Target, the plasmid replication, integration and excision activator of Rhodococcus erythropolis: MALKAAGNVIPDSSAYEYRAVQVEPKMVRKDPEDPNSEQFQKQKDGTPVWSIDCIRVDRASGNKAIVTVTVPDVMEPDVAGPVEFSEMIAGFWVSRSGSGMWFSASAVASL

Starting nanobody, the binder, numbered sequentially along its chain: QVQLQESGGGLVQAGGSLRLSCAASGNIVSIKTMGWYRQAPGKEREFVAAISYKGGPSYADSVKGRFTISRDNAKNTVYLQMNSLKPEDTAVYYCASYGNAYWGQGTQVTVSS

The predicted pose of the binder on its target:
Amino acid sequence: MALKAAGNVIPDSSAYEYRAVQVEPKMVRKDPEDPNSEQFQKQKDGTPVWSIDCIRVDRASGNKAIVTVTVPDVMEPDVAGPVEFSEMIAGFWVSRSGSGMWFSASAVASL
Amino acid sequence: QVQLQESGGGLVQAGGSLRLSCAASGNIVSIKTMGWYRQAPGKEREFVAAISYKGGPSYADSVKGRFTISRDNAKNTVYLQMNSLKPEDTAVYYCASYGNAYWGQGTQVTVSS
Repeated sequence: MALKAAGNVIPDSSAYEYRAVQVEPKMVRKDPEDPNSEQFQKQKDGTPVWSIDCIRVDRASGNKAIVTVTVPDVMEPDVAGPVEFSEMIAGFWVSRSGSGMWFSASAVASL
Repeated sequence: QVQLQESGGGLVQAGGSLRLSCAASGNIVSIKTMGWYRQAPGKEREFVAAISYKGGPSYADSVKGRFTISRDNAKNTVYLQMNSLKPEDTAVYYCASYGNAYWGQGTQVTVSS
């Protein structure tokens, strides 16, 4: 059974700082309902998608969180430490095994 | 599916130490960055520490210098060494994987004054 998230949101980019701590290919399964199905790197309109693990810092409070932002790029982004994301959006996902938020951006650059 | 299991919590006097463990099992190909959050009664869950596969550790300001996160990749386990414990460290400590998709059930840490 598939669930659709209600509307996407645009996070306030001025409220947060992001430090990239790991970059990897965003892997998805050929059959999402089969945990043994083949995995491959996600594509967006033919462009490979990458997962960027970050420590997000709230500028006002200093509070930190782990967030992952996906970004399409023809090559693995060469980023670590402070980064800026372009056109970030967020949404919500739900499955039998859990729920959470996802984050994507059109680009990432080292600061 | 990934399962995270915390252990090592307990009751300790202020100034004491505890070592928490979080063992990951199941389909662990997706676990690269792991970390710890904590939640005290009546408070929001807060970030404590994280360690990535390639990067170094990250800490909340409130625990820096007292807590050390480490990992043993052969055992798919992360550890949180907690020294110089204070009563304000009392909380349920949760292990979490990247993407906020997987959480442990939590382990209670109680620091008496």

All structures and binding effects here were computed, not measured.

Step 1. Our calculations indicated that p.Lys32Tyr/p.Gly35Glu/p.Ser52Asn/p.Tyr53His strongly disfavored complex formation. In the starting binder, Lys32 of CDR1 formed a salt bridge with target Glu24, while Ser52 and Tyr53 of CDR2 hydrogen-bonded to target Val21 and Gln22. The variant could not be placed reliably. Losing the positive charge may have hurt, as may putting an acid at position 35 beside the target's nonpolar Ile66.

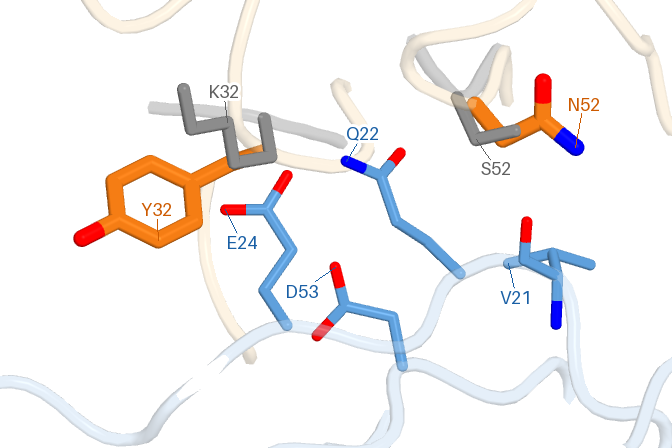
Binder changes p.Ser52Asn/p.Lys32Tyr, overlaid on the earlier pose near target Val21, Gln22, Glu24 and Asp53, with old side chains gray, new ones orange and target residues blue. Each close-up shows one of several predicted models, with close polar atoms joined by dashes; a bond that most other predictions lack is treated as absent in the text.

Step 2. The p.Ser58Met/p.Tyr59Pro variant was predicted to bind worse than the starting design, still the running best. In CDR2, Ser58 had rested against target Ile55, and the backbone of Tyr59 had hydrogen-bonded to target Lys64. No dependable pose emerged. Proline restricts the backbone and lacks an amide hydrogen, so it may have disturbed that bond.

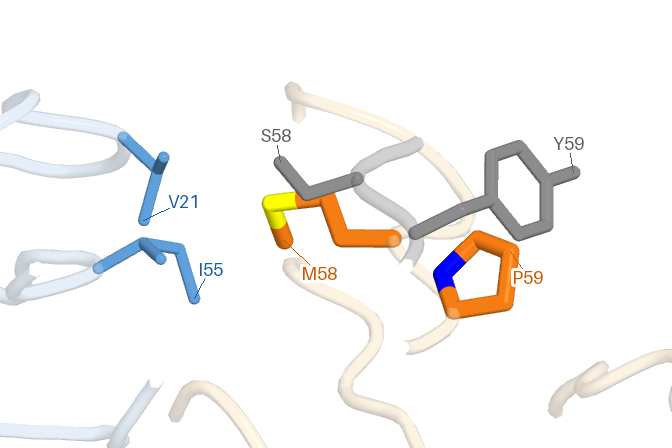
Binder changes p.Ser58Met/p.Tyr59Pro near target Val21 and Ile55.

Step 3. Substitution set p.Thr33Phe/p.Ser58Asp outperformed the running best in the predictions and replaced it. Thr33 of CDR1 had hydrogen-bonded to target Asp53, whereas the phenylalanine ring spread over target Val21, Asp53, Cys54, Ile55 and Ile66, a largely nonpolar strand surface. Asp58 stayed against target Ile55 and added salt bridges to target Arg19 and Lys64. Better burial and charge pairing could both have contributed.

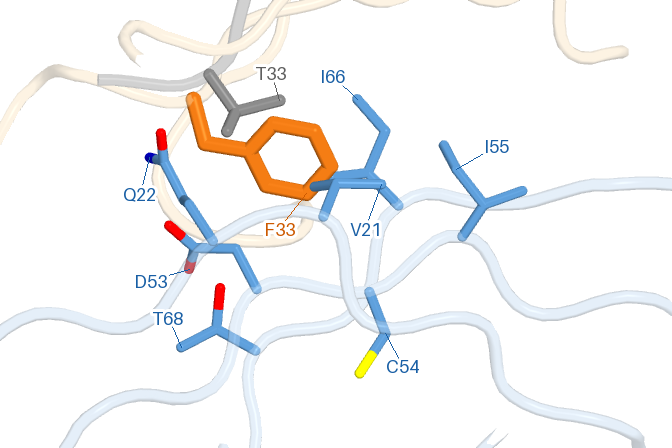
Binder change p.Thr33Phe among target Val21, Asp53, Cys54, Ile55 and Ile66.

Step 4. Introducing p.Asn100Gly gave an improvement in predicted binding, and the change was kept. Asn100 of CDR3 had hydrogen-bonded to the backbone of target Ile66, which glycine only grazed. The contacts did not explain the gain, although glycine may have let the loop settle with less strain.

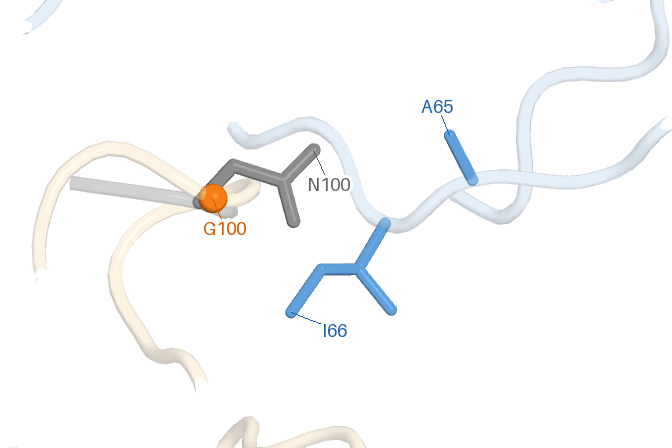
Binder change p.Asn100Gly beside target Ala65 and Ile66.

Step 5. When the binder carried p.Phe33Leu/p.Lys54Tyr/p.Tyr98Ile, its computed affinity fell, and the set was dropped. Leu33 still reached target Val21, Asp53 and Ile66, but no longer Cys54 or Ile55. Tyr54 in CDR2 gave up the lysine's salt bridge to target Glu24 and backbone bond to target Gln22. Position 98 in CDR3 was marginal before and after. Thinner coverage at position 33 was one plausible cost.

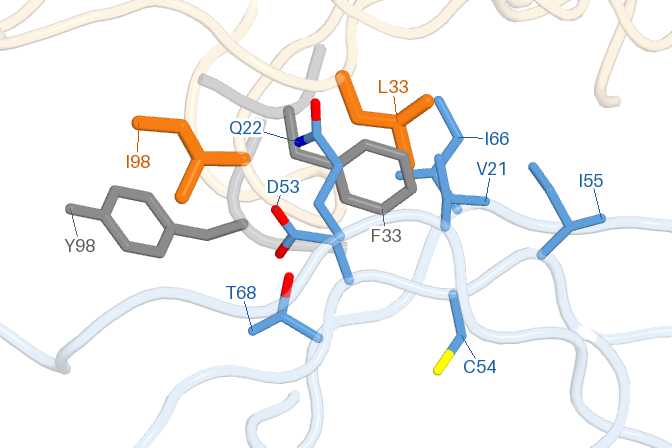
Binder changes p.Phe33Leu/p.Tyr98Ile with target Val21, Asp53, Cys54, Ile55, Ile66 and Thr68.

Step 6. Calculations indicated that p.Phe33Val/p.Ala50Pro/p.Ser97Ala/p.Tyr102Lys heavily disfavored the complex, leaving the running best in place. The set removed the ring covering the target's nonpolar patch and the CDR3 ring resting on target Trp93. Binder Ala50 and Ser97 had made little or no contact. The variant's pose was unresolved, but valine was probably too small to replace Phe33, and proline may have distorted the start of CDR2.

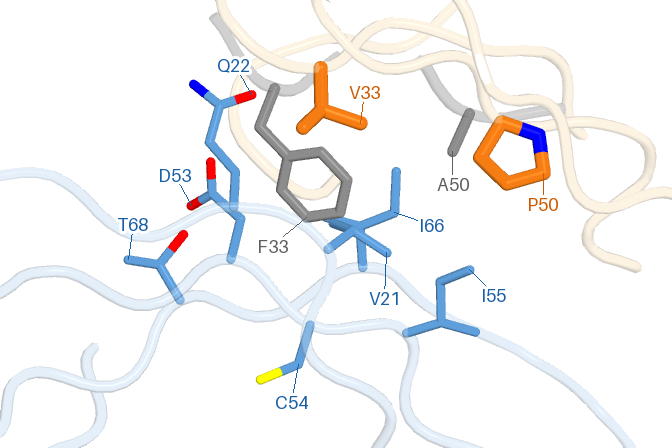
Binder changes p.Phe33Val/p.Ala50Pro near target Val21, Asp53, Ile55 and Ile66.

Step 7. The p.Asn27Ile/p.Lys54Leu variant bound worse in the model and was set aside. Asn27 of CDR1 had hydrogen-bonded to target Arg29 and the backbone of target Pro32, while isoleucine merely leaned on target Pro35. Leu54 lost the lysine's links to target Gln22 and Glu24. Nonpolar side chains seemed poorly suited to these polar partners.

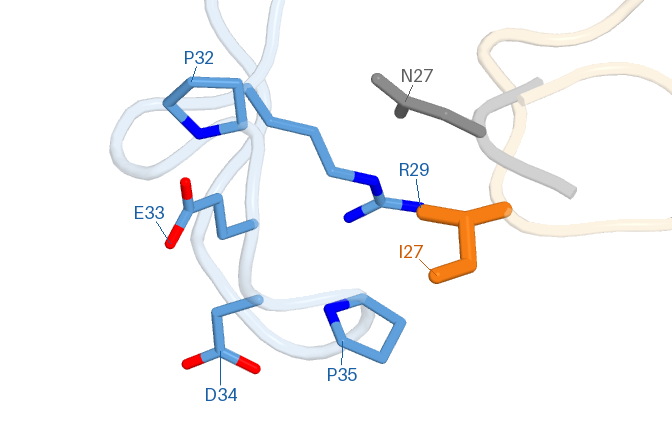
Binder change p.Asn27Ile near target Arg29, Pro32 and Pro35.

Step 8. Substitution set p.Lys32Asp/p.Gly99Arg/p.Tyr102Val underperformed the running best computationally and was not kept. Asp32 lost the salt bridge to target Glu24 and the backbone bond to target Gln22, and Val102 no longer reached target Trp93. In CDR3, where Gly99 had skimmed the target, arginine paired with target Glu24 and Asp53, apparently without making up for the losses.

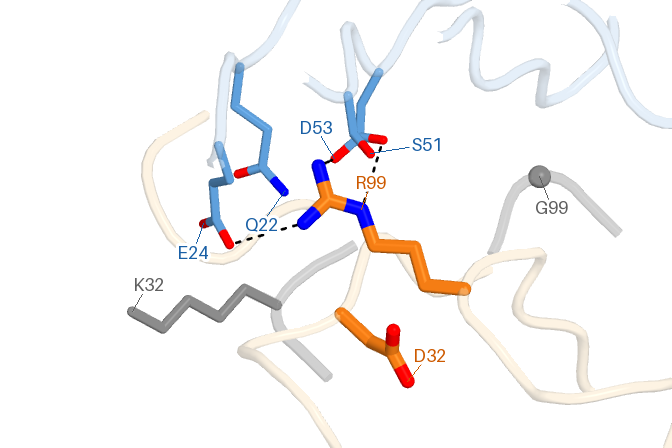
Binder changes p.Gly99Arg/p.Lys32Asp near target Gln22, Glu24 and Asp53, with the old binder overlaid on the new pose.

Step 9. Introducing p.Val29Arg/p.Ile31Thr/p.Lys32Arg/p.Ser52Thr improved predicted binding and gave a new running best. Arg32 preserved the lysine's contacts with target Gln22 and Glu24, and Thr52 packed against target Val21 as well as Gln22. Binder position 29 in CDR1 traded packing on target Arg29 for glancing contacts, while position 31 stayed clear of the target. The backbone of binder Gly99 gained a bond to target Thr68, though binder Tyr53 and Lys54 lost theirs to target Gln22. No single change could be credited.

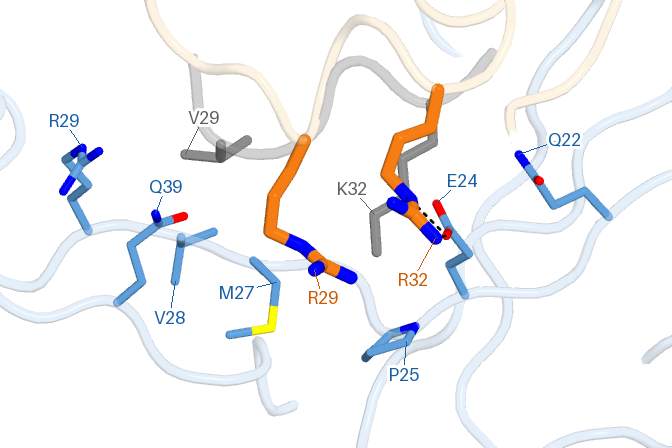
Binder changes p.Lys32Arg/p.Val29Arg near target Gln22, Glu24, Met27 and Arg29.

Step 10. With p.Arg32Asn/p.Lys54Asn/p.Gly99Val/p.Ala101Ile on the binder, computed affinity fell sharply, and the set was discarded. Asn32 offered target Glu24 only a neutral hydrogen bond in place of the salt bridge, and Val99 lost the backbone bond to target Thr68. Position 54 remained peripheral. Ile101 in CDR3 gained packing on target Gly100 and Met101, which seemingly could not offset the weakened polar anchors.

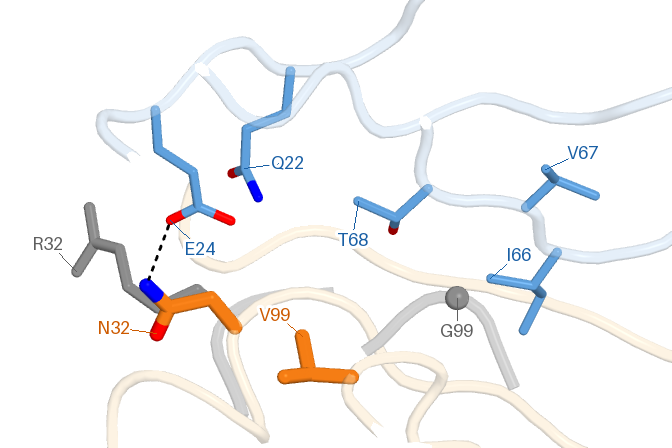
Binder changes p.Arg32Asn/p.Gly99Val with target Gln22, Glu24, Ile66 and Thr68.

Step 11. Our calculations indicated that p.Ala96Met/p.Ala101Leu greatly disfavored complex formation, so neither change was kept. Both CDR3 alanines had made only faint contact. Met96 now packed against target Ile66 and Leu101 against target Trp93, but binder Gly99 lost its bond to target Thr68. The added bulk may have displaced the loop, though the contacts hardly accounted for so large a decline.

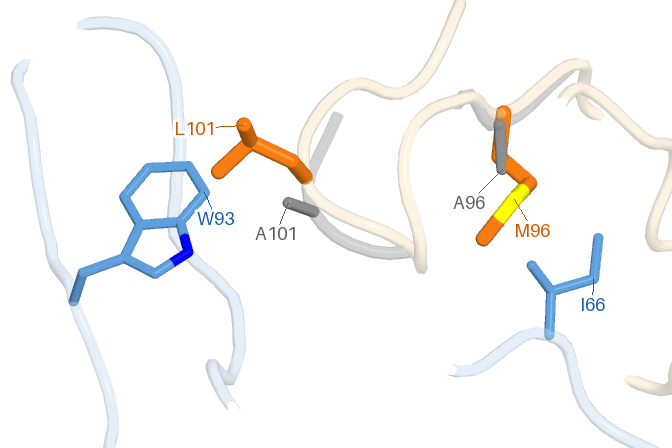
Binder changes p.Ala101Leu/p.Ala96Met beside target Ile66 and Trp93.

Step 12. The p.Pro57Thr/p.Ala101Ser variant was predicted to bind better and became the running best. Unlike alanine, Ser101 both sat against target Trp93 and hydrogen-bonded to the backbone of target Met101, suggesting that a small polar group suited this site. Binder Tyr102 regained target Trp93, and binder Tyr53 its bond to target Gln22. Position 57 in CDR2 made no lasting contact either way, though removing proline could have helped indirectly.

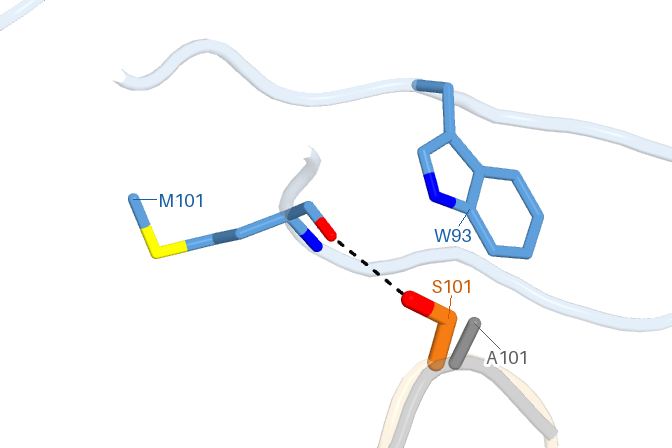
Binder change p.Ala101Ser beside target Trp93 and Met101.

Step 13. Substitution set p.Phe33Arg/p.Asp58Gln fell far below the running best in the predictions and was dropped. It put a charge where Phe33 had covered the nonpolar patch and removed the acid paired with target Arg19 and Lys64. With no trustworthy pose, the cost could not be divided between the two changes.

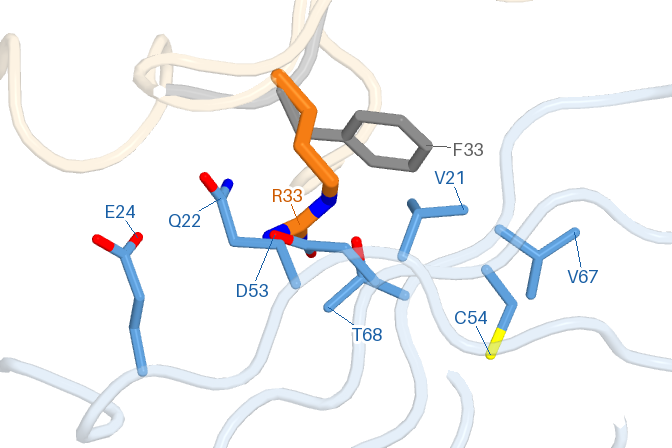
Binder change p.Phe33Arg, overlaid on the earlier pose near target Val21, Glu24, Asp53 and Cys54.

Step 14. Introducing p.Arg32Lys/p.Tyr53Gly/p.Gly99Ser/p.Tyr102Leu brought a decline in predicted binding, and the running best stood. Lys32, although it had reached target Glu24 in earlier designs, made no steady contact here. Gly53 lost the backbone bond to target Gln22, and Leu102 lost target Trp93. Ser99 bonded to the backbone of target Thr68 and touched target Phe103, apparently too little compensation.

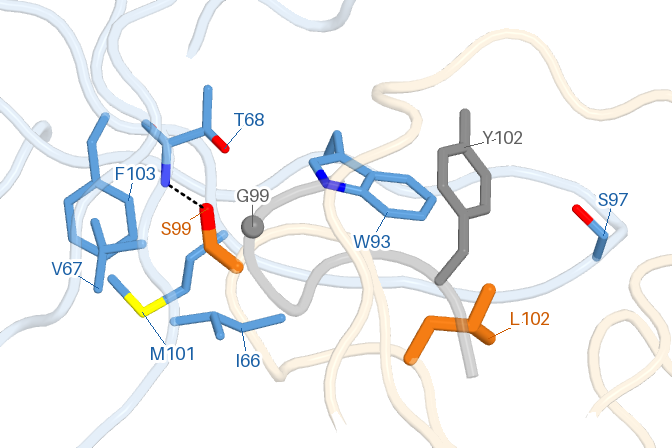
Binder changes p.Gly99Ser/p.Tyr102Leu near target Thr68, Trp93 and Phe103.

Step 15. When the binder carried p.Lys54Arg/p.Tyr98Gly/p.Ser101Asn, its computed affinity rose, and all three changes were kept. Asn101 retained the serine's contacts with target Trp93 and Met101 and extended to target Gly100, while binder Gln1 gained a hydrogen bond to target Ser97. Arg54, like the lysine, only brushed target Gln22. Gly98 gave up the tyrosine's hydrogen bond to target Lys26, which therefore seemed dispensable.

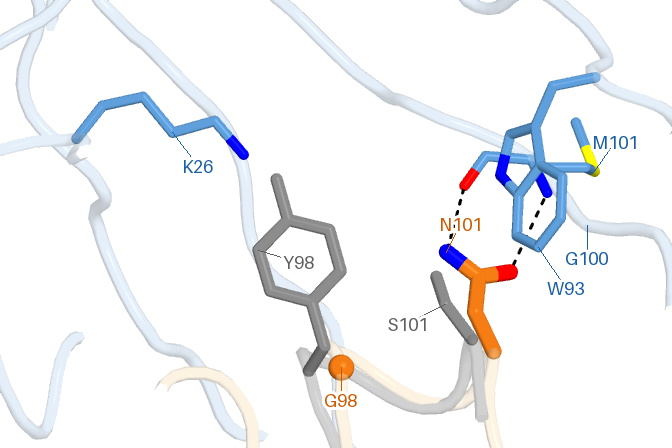
Binder changes p.Ser101Asn/p.Tyr98Gly with target Lys26, Trp93, Gly100 and Met101.

Step 16. Calculations indicated that p.Arg32Glu/p.Tyr59Gln strongly disfavored the complex, and the pair was rejected. Both positions kept their backbone bonds, to target Gln22 and Lys64 respectively. However, Glu32 now placed a negative charge next to target Glu24, and repulsion in place of a salt bridge was the likeliest cause.

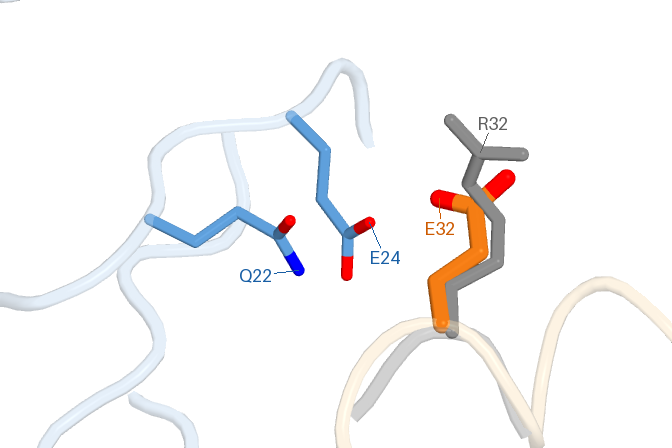
Binder change p.Arg32Glu beside target Gln22 and Glu24.

The best design overall came from step 15 and included the changes kept in steps 3, 4, 9 and 12. It was predicted to bind far better than the starting nanobody, with a confidently modelled interface.

Final sequence: QVQLQESGGGLVQAGGSLRLSCAASGNIRSTRFMGWYRQAPGKEREFVAAITYRGGTDYADSVKGRFTISRDNAKNTVYLQMNSLKPEDTAVYYCASGGGNYWGQGTQVTVSS

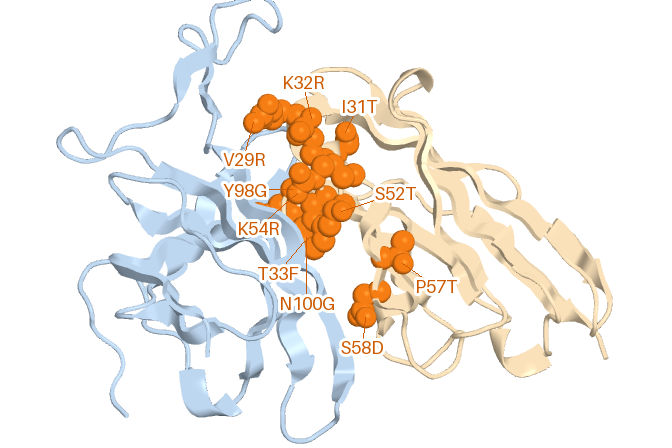
The whole final complex, with the target pale blue, the binder pale orange and side chains that differ from the start as orange spheres.

The predictions favored a binder that covered the target's nonpolar strand surface and matched the charges around it, although most evidence came from combined changes. At the center, they favored an aromatic ring at binder position 33 over target Val21, Cys54, Ile55 and Ile66, supported by framework Tyr37 and Phe47. On either side, they favored a positive residue at binder position 32, finally arginine, facing target Glu24, and aspartate at binder position 58 facing target Lys64. Binder Thr52 packed against target Val21 and Gln22, and the backbones of binder residues 32, 53 and 59 supplied hydrogen bonds. In CDR3, the preference was for glycine at position 100, serine or asparagine at 101 to bond with the backbone of target Met101, and tyrosine at 102 against target Trp93.

The sets predicted to bind worse pointed to what to avoid in the binder: acidic or neutral residues at position 32, smaller or charged replacements for Phe33, new prolines at 50 or 59, side chains at 99, bulky aliphatic groups at 96 or 101, and loss of the ring at 102.